Designing a minibinder against an Activator of Hsp90 ATPase homologue 1/2-like C-terminal domain-containing protein

Target sequence: MNTADFTTTILVSQSPEEVFNAVTNVRGWWSEEIEGNTAAQNDQFDYHYEDVHRCKIELIEVIPNQKVVWLVKENYFNFTEDKTEWTGTKPTFEITAKDGKTELRFTHFGLTSEYECFEICRGAWTNYIQNSLKKLIETGKGEPNATGKPQTENEKRLSKS

Starting binder: QSERMKRLMQFFKQQMAQFRQMLQNALENKDDDGNEDKKKEIMEQMEDFMKAFMDALEKIMQQ

Backbone model:
């Protein structure tokens, strides 16, 4: 079957720098509950959505205005047989000037149709990249997952240390 | 199982809201054939997501 890595692309009128700043502002487009640092090489952060998905990510390559590579260090899905499917995969953001505009190509290297989560995950990635991140770039305000759940209280305690 | 089902339904609801937002955005930019192609792509992805979500629900109910 097709084993191509998931990819999706947006085209915006903003500069490569503006796109890069939005990509590294992960709280602005993916989740307000991100814990840790999201902008520099070797930064690490934790993501969760309720009890559905948790992961720890490291930024293993950051080329300003051009490229950000995430390494999924740890992963948990509550709805898959293999709870750790994303572990070792590389969500990758590539920024290219194109005909007076800026192209952002998102590729999740390792996320293929061989994974149980694939259709759910590519749908979710498509939503976050095509809607939330694009809106953050174009307007300054995205649609990340909001705070205010019981999990949020636990994160607040951990973030105060 | 009931708590796990509630969490999956919350996830589904959030993702469907995002798909509706993308459809609304596509309708607002209806100036050319590219708009129709984008709308079709969104609807196909939405259908694929729904099928995969229903498969996930079946697995949970069998446990």
């Amino acid at each position: 079957m097709n084993t191509a890595d998931f990819t999706t692309t947006i085209l915006v009128s903003q500069s490569p720098e503006e796109v890069f700043n939005a990509v590294t502002n992960v709280r602005g487009w993916w989740s307000e509950e991100i814990e840790g640092n999201t902008a520099a090489q070797n930064d690490q952060f934790d993501y969760h959505y309720e009890d559905v998905h948790r992961c720890k990510i490291e930024l293993i390559e950051v080329i300003p205005n051009q490229k950000v590579v995430w390494l999924v260090k740890e992963n948990y899905f509550n709805f898959t047989e293999d709870k750790t499917e994303w572990t070792g995969t590389k969500p990758t953001f590539e920024i290219t000037a194109k005909d007076g505009k800026t192209e952002l190509r998102f590729t999740h290297f390792g996320l293929t149709s061989e994974y149980e989560c694939f259709e759910i995950c590519r749908g979710a990635w498509t939503n976050y990249i095509q809607n939330s991140l694009k809106k953050l770039i174009e307007t300054g305000k995205g649609e990340p997952n909001a705070t205010g759940k019981p999990q949020t209280e636990n994160e607040k305690r951990l973030s105060k240390s | 199982q009931s708590e796990r089902m509630k969490r999956l339904m919350q996830f589904f609801k959030q993702q469907m809201a995002q798909f509706r937002q993308m459809l609304q955005n596509a309708l607002e930019n209806k100036d050319d054939d590219g708009n129709e192609d984008k709308k079709k792509e969104i609807m196909e992805q939405m259908e694929d997501f729904m099928k995969a979500f229903m498969d996930a629900l079946e697995k949970i109910m069998q446990q």

All structures and effects on binding described here come from computer prediction, not from laboratory measurement.

1. Q18N likely leaves complex formation unaffected. Q18, on the binder's first helix, rests against target N127 and hydrogen bonds to target N131. Asparagine, one carbon shorter, reaches both but loses the bond. The binder also shifts, and its R4 takes over from its R7 in a salt bridge to target D51. These gains and losses may cancel out, and the starting design remains the incumbent.

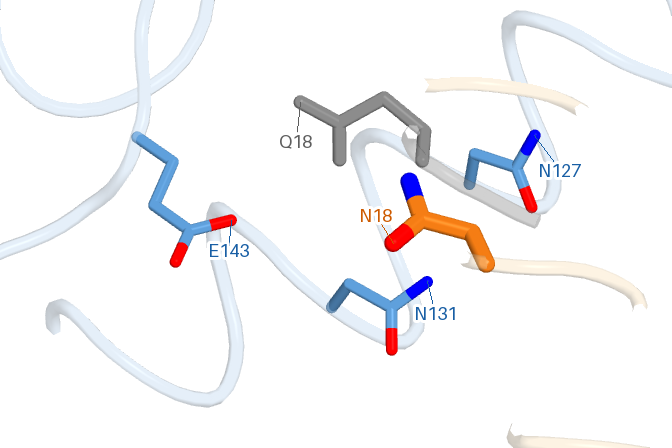
Q18N beside target N127, N131 and E143, with the old side chain in gray, the new one in orange and target residues in blue, as in all the close-ups. Throughout, dashed lines are the polar contacts of just the one model drawn; only those that persist from model to model count as bonds in the text.

2. Due to L8Q+F19L, the predicted interaction is undermined. Both positions are on the first helix, where L8 lies against target F79 and the F19 ring covers target G123 and N127. The candidate has no reliable placement on the target, so its new contacts are unknown. Making one greasy side chain polar and shrinking the other could each do harm, and the two cannot be separated here. Neither is kept.

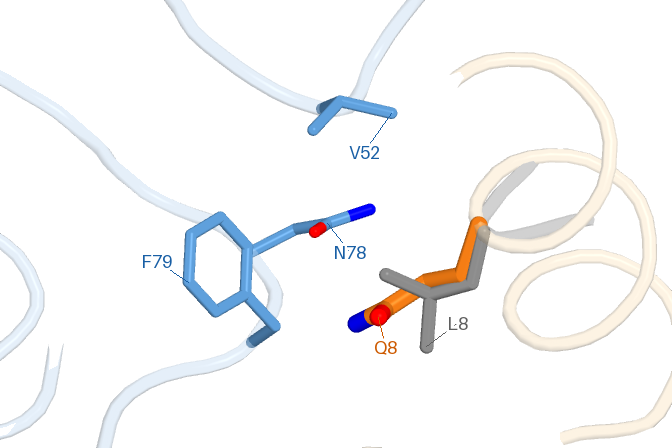
L8Q near target V52, N78 and F79, with the candidate laid onto the incumbent's pose.

3. For F53E, the affinity forecast is a decline from the incumbent. F53, on the binder's second helix, only grazes target I120, yet with glutamate there the binder no longer docks convincingly. So light a contact hardly explains the result. Perhaps the ring supports the binder's own core, or a charge is unwelcome beside the target's isoleucine. F53 stays.

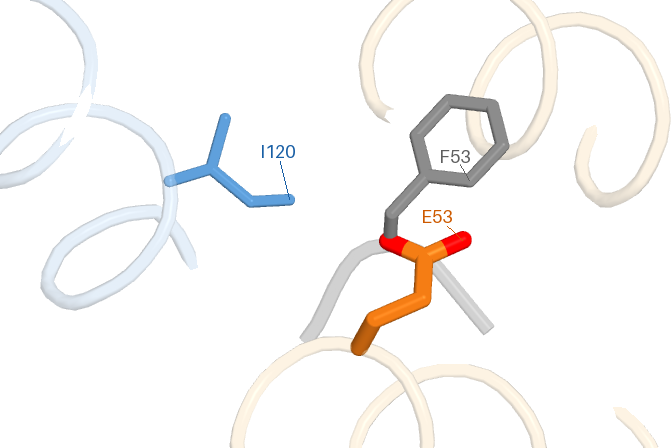
F53E next to target I120.

4. With L8A+F11A, the binder is expected to hold the target less firmly. In the incumbent, L8 meets target F79 while F11, a helical turn along, sits against target Y49 and I120. Cutting both back to a methyl group leaves no dependable pose. This suggests that the hydrophobic patch needs bulk to cover it, though it does not say which residue matters more. The pair is dropped.

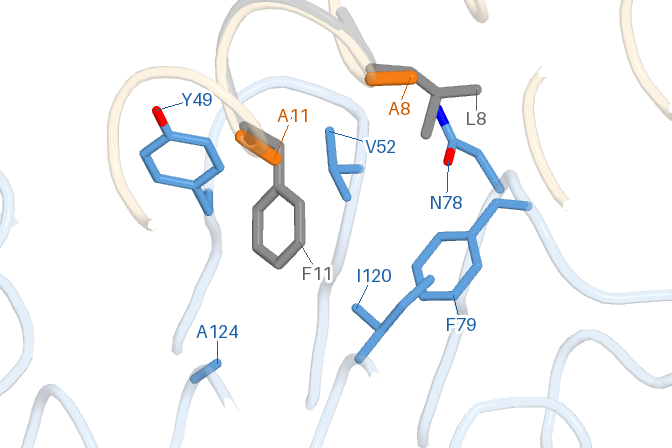
L8A+F11A, laid onto the incumbent's pose, with target Y49, V52, N78, F79, I120 and A124.

5. R7G+Q21R likely favors complex formation, and by a wide margin. Binder R7 gives up salt bridges to target E50 and D51, leaving a glycine that just skims target V52, N78 and F79. Further along the first helix, Q21 has only a faint contact with target E143, whereas arginine lies against it and forms a salt bridge. Binder R4 gains contacts with target T80 and E116, and binder L8 reaches target I120, although binder Q15 loses a backbone hydrogen bond to target N127.

The new charge pair may be responsible, or removing a long side chain may let the helix settle better. Both changes go into the new incumbent.

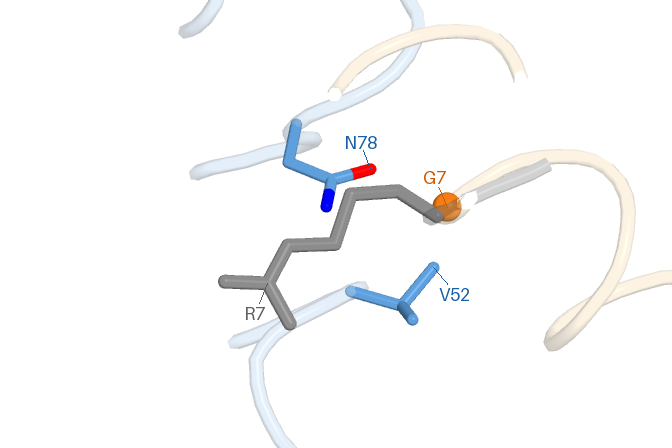
R7G near target V52 and N78, with the previous binder laid onto the new pose.

6. Due to F19V+E41G, the modelled interaction is badly undermined. Binder F19 leans on target N127, while E41, on the second helix, hardly reaches target Q130. No trustworthy pose emerges with the replacements. Valine offers much less surface than a ring, and both valine and glycine are poor helix formers, so either change could be at fault. The incumbent stands.

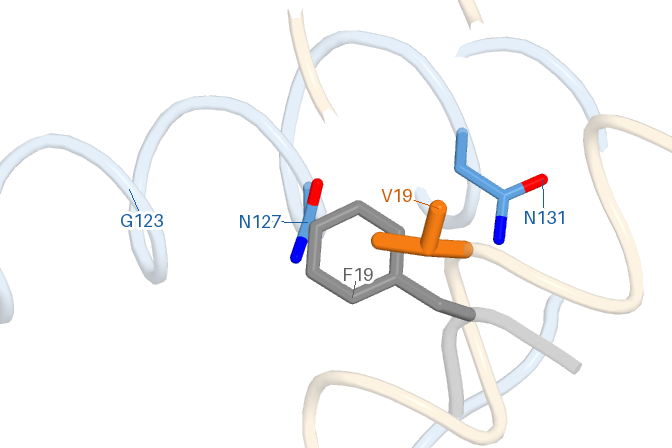
F19V facing target G123, N127 and N131.

7. For E3M+I42V, predicted affinity shows no real departure from the incumbent. Position 3, near the start of the binder, brushes target N78 both before and after, and position 42, on the second helix, does the same with target N131. These side chains seem too peripheral for the lost charge or methyl group to register. Neither change is adopted.

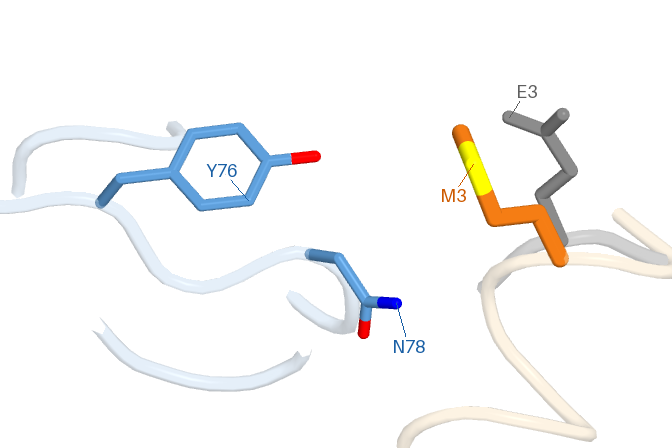
E3M near target Y76 and N78.

8. With D55R, the binder is predicted to hold the target more firmly. Aspartate at this second-helix position has no lasting contact with the target. Arginine is longer and oppositely charged, and it lies along target E119 and forms a salt bridge with it. That pairing probably explains the gain, which comes even though binder Q10 loses a backbone hydrogen bond to target Y49 and binder Q15 loses contact with target Y128. D55R joins the incumbent.

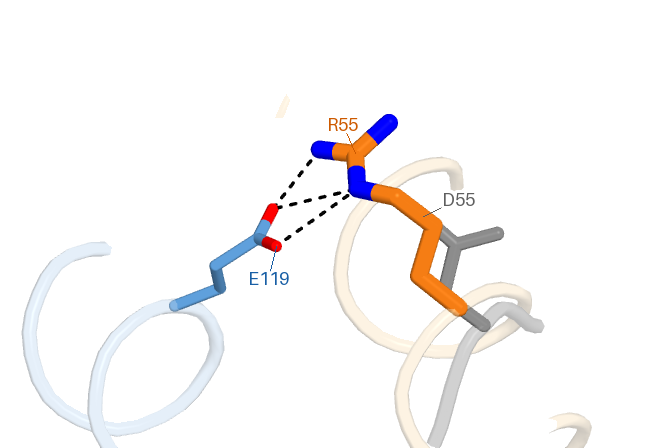
D55R alongside target E119.

9. A52E likely disfavors complex formation, and strongly. Binder A52, a turn before R55, fits against target E119 and I120. Glutamate adds a salt bridge to target R122 and a hydrogen bond to the backbone of target G123, which looks attractive. But it loses I120 and presses an acid against the acidic E119. The spot may simply be too tight for a larger side chain, with charge repulsion adding to the cost. Alanine stays.

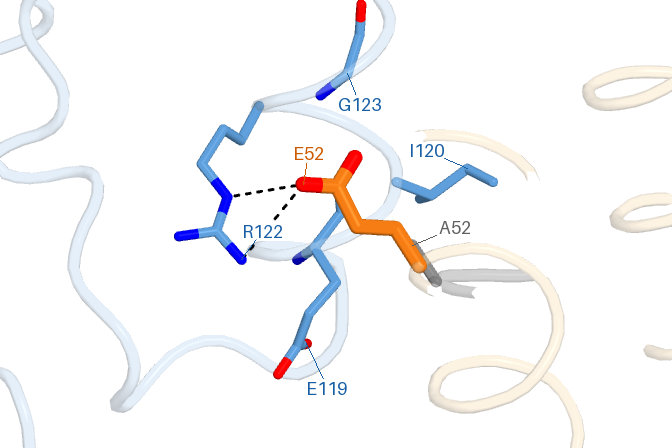
A52E among target E119, I120, R122 and G123.

10. Due to M9R+Q14F, the computed interaction is reinforced. Both changes are on the first helix, and position 9 makes no regular target contact as either residue. Q14 touches target Y49 and hydrogen bonds to target Y128 and N145. Phenylalanine gives up those bonds and lays its ring against Y49 and N145. A broad aromatic face may suit this site better than an amide, but an indirect contribution from M9R cannot be excluded. Both are carried forward.

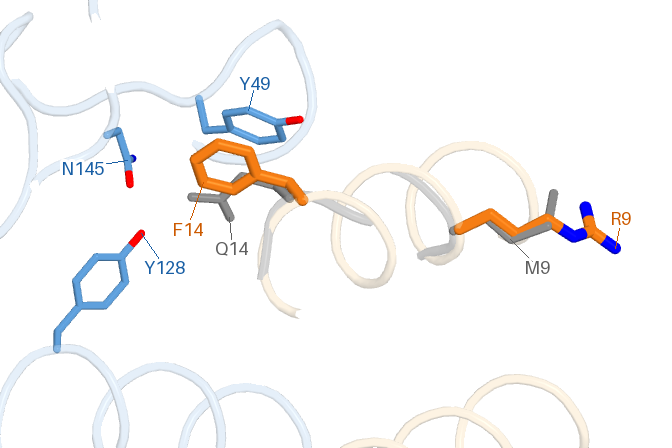
M9R+Q14F, with target Y49, Y128 and N145.

11. For F14Y+F19S, the affinity forecast is a steep decline from the incumbent. Binder Y14 keeps the ring contacts with target Y49 and N145, adds a hydrogen bond to N145 and reaches target K149. Binder S19 hydrogen bonds to target N127 but no longer covers it or G123. Losing that ring is the more plausible cause, since the earlier candidates that shrink position 19 also fall behind, although each of them carries a second change too. The pair is discarded.

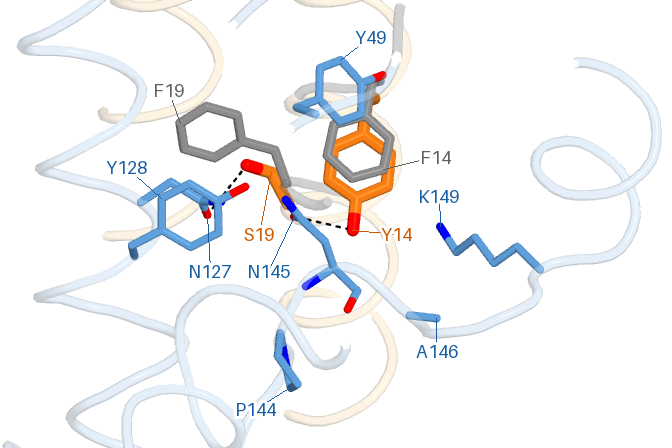
F14Y+F19S, with target residues including Y49, N127, N145 and K149.

12. With R4F, the binder is expected to hold the target far less firmly. Despite sitting near the like charge of target K83, binder R4 is well connected: it hydrogen bonds to the backbone of target F79, lies along F79, T80 and E81, and forms a salt bridge with E116. Phenylalanine can make neither polar link and settles against target D51, V52, N78 and F79. The pose shifts, taking binder L8 off target I120 and binder F11 off target V52. Arginine appears to anchor this end of the helix, and it is retained.

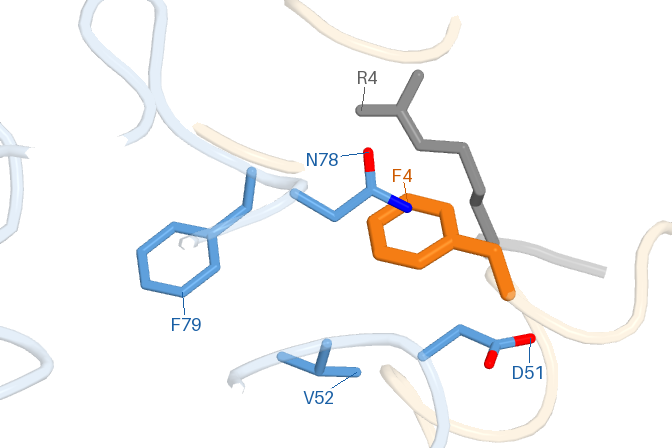
R4F with target D51, V52, N78 and F79, and the incumbent binder laid onto the new pose.

13. F19Y likely favors complex formation. Tyrosine preserves the binder's ring contact with target G123 and N127, and its hydroxyl allows hydrogen bonds to the backbone of both. Having no side chain, G123 leaves the target helix open to a close approach. Position 19 seems to reward a polar group added on top of the ring, whereas serine offers a hydroxyl with no ring behind it. F19Y enters the incumbent.

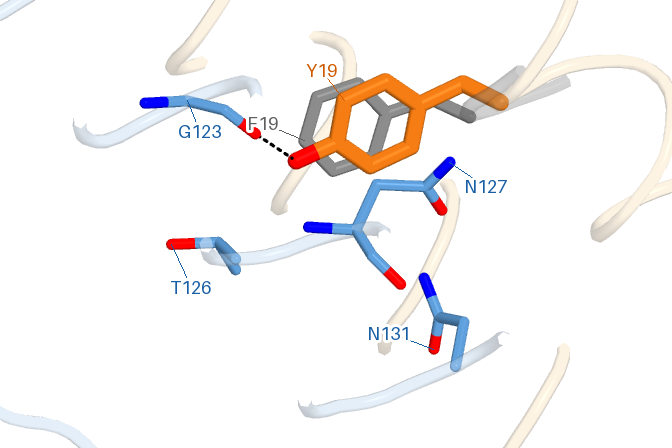
F19Y against target G123, T126, N127 and N131.

14. With K6E, the predicted interaction is essentially undisturbed. Neither lysine nor glutamate at this first-helix position keeps any contact with the target. The charge reversal presumably matters little because it has no partner nearby, unlike the one at binder position 55. The incumbent keeps K6.

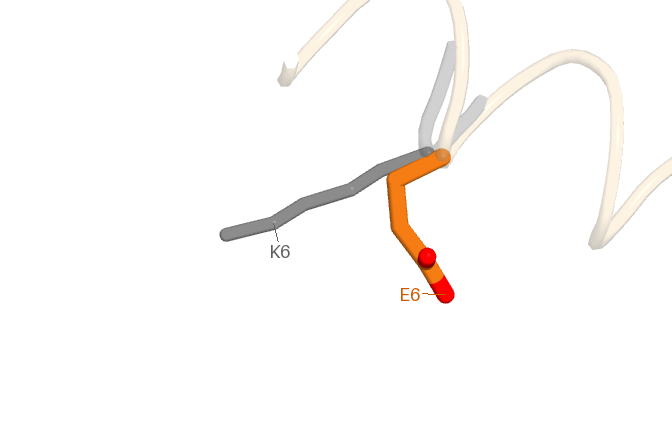
K6E, with no target residue close enough to be drawn.

15. For F11L, predicted affinity falls far below the incumbent's. Binder F11 now spans a hydrophobic pocket made of target V52, F79, I120 and A124. Leucine keeps V52 and F79 and picks up target Y49, but loses I120 and A124. Further along the helix, binder Q15 loses its hold on target Y128, and binder Y19 its hydrogen bond to target G123. Being greasy is apparently not enough: the pocket seems to need the ring's full reach, which also fits the earlier alanine candidate. F11 stays.

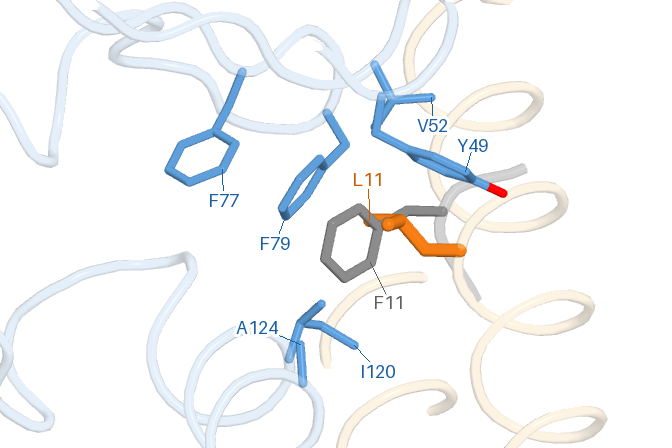
F11L among target Y49, V52, F77, F79, I120 and A124.

16. With A52I, the modelled binder holds the target much less firmly. Alanine touches target E119, and isoleucine touches both E119 and I120, but binder Y19 loses its hydrogen bond to the backbone of target N127. An acidic and a hydrophobic replacement have now both fared poorly here, which points to size as the shared problem. Extra bulk may wedge the second helix away from its best fit. The change is rejected.

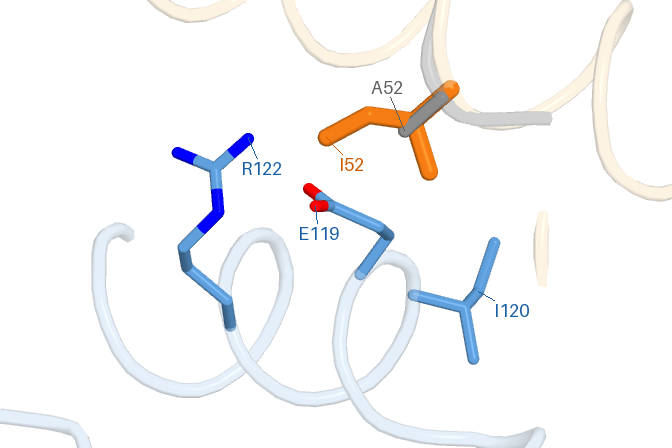
A52I beside target E119, I120 and R122.

17. M22H+N25K likely leaves complex formation about where it was. Late in the first helix, M22 contacts target N131, S132, K135 and E143, of which histidine keeps only N131 and E143. N25 hydrogen bonds to E143, and lysine turns this into a salt bridge while bringing its charge close to target K135. Binder Q18 also gains hydrogen bonds to target Y128 and N145. The trade-offs seem to balance, and the incumbent is unchanged.

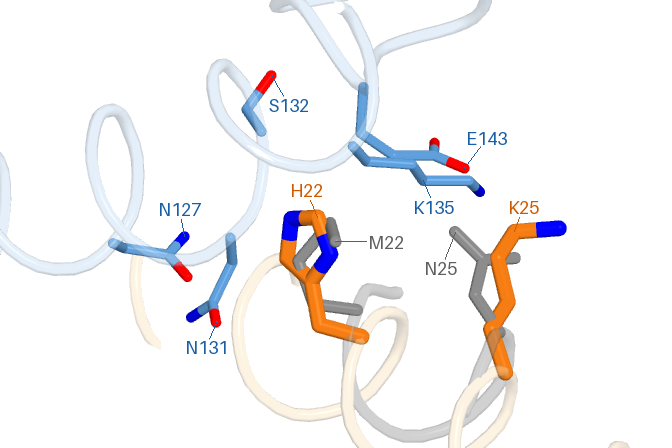
M22H+N25K near target N127, N131, S132, K135 and E143.

The best design overall is the candidate from step 13, which carries R7G, M9R, Q14F, F19Y, Q21R and D55R. Its interface is modelled with confidence, and it is predicted to bind far better than the starting design.

Final binder: QSERMKGLRQFFKFQMAQYRRMLQNALENKDDDGNEDKKKEIMEQMEDFMKAFMRALEKIMQQ

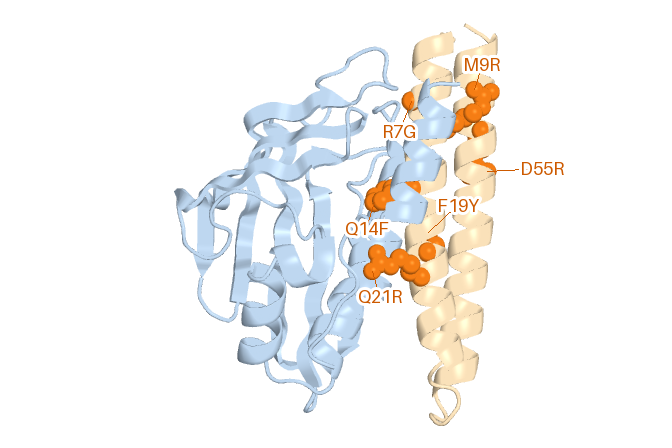
The whole final complex, with the target in pale blue, the binder in pale orange and the side chains that differ from the start as orange spheres.

So what does this target want? The predictions favor a first helix that presents large nonpolar surfaces. Binder F11 fills the pocket of target V52, F79, I120 and A124, with L8 beside it. Binder Y19 covers target G123 and N127 while hydrogen bonding to their backbone. Phenylalanine at binder position 14, against target Y49 and N145, also belongs to the favored design, though it is never tested alone.

Around that core, the predictions favor arginines that reach the target's glutamates: binder R4 to target E116, R55 to E119, and R21 to E143, the last introduced together with glycine at binder position 7. On the second helix, they favor a small alanine at 52 and phenylalanine over glutamate at 53.

The changes to avoid, by the same predictions, are shrinking the ring at binder position 11 and probably at 19, replacing R4 with a hydrophobic ring, and crowding position 52, even when that adds contacts. Peripheral binder positions 3, 6 and 42 tolerate the changes tried but offer no predicted gain.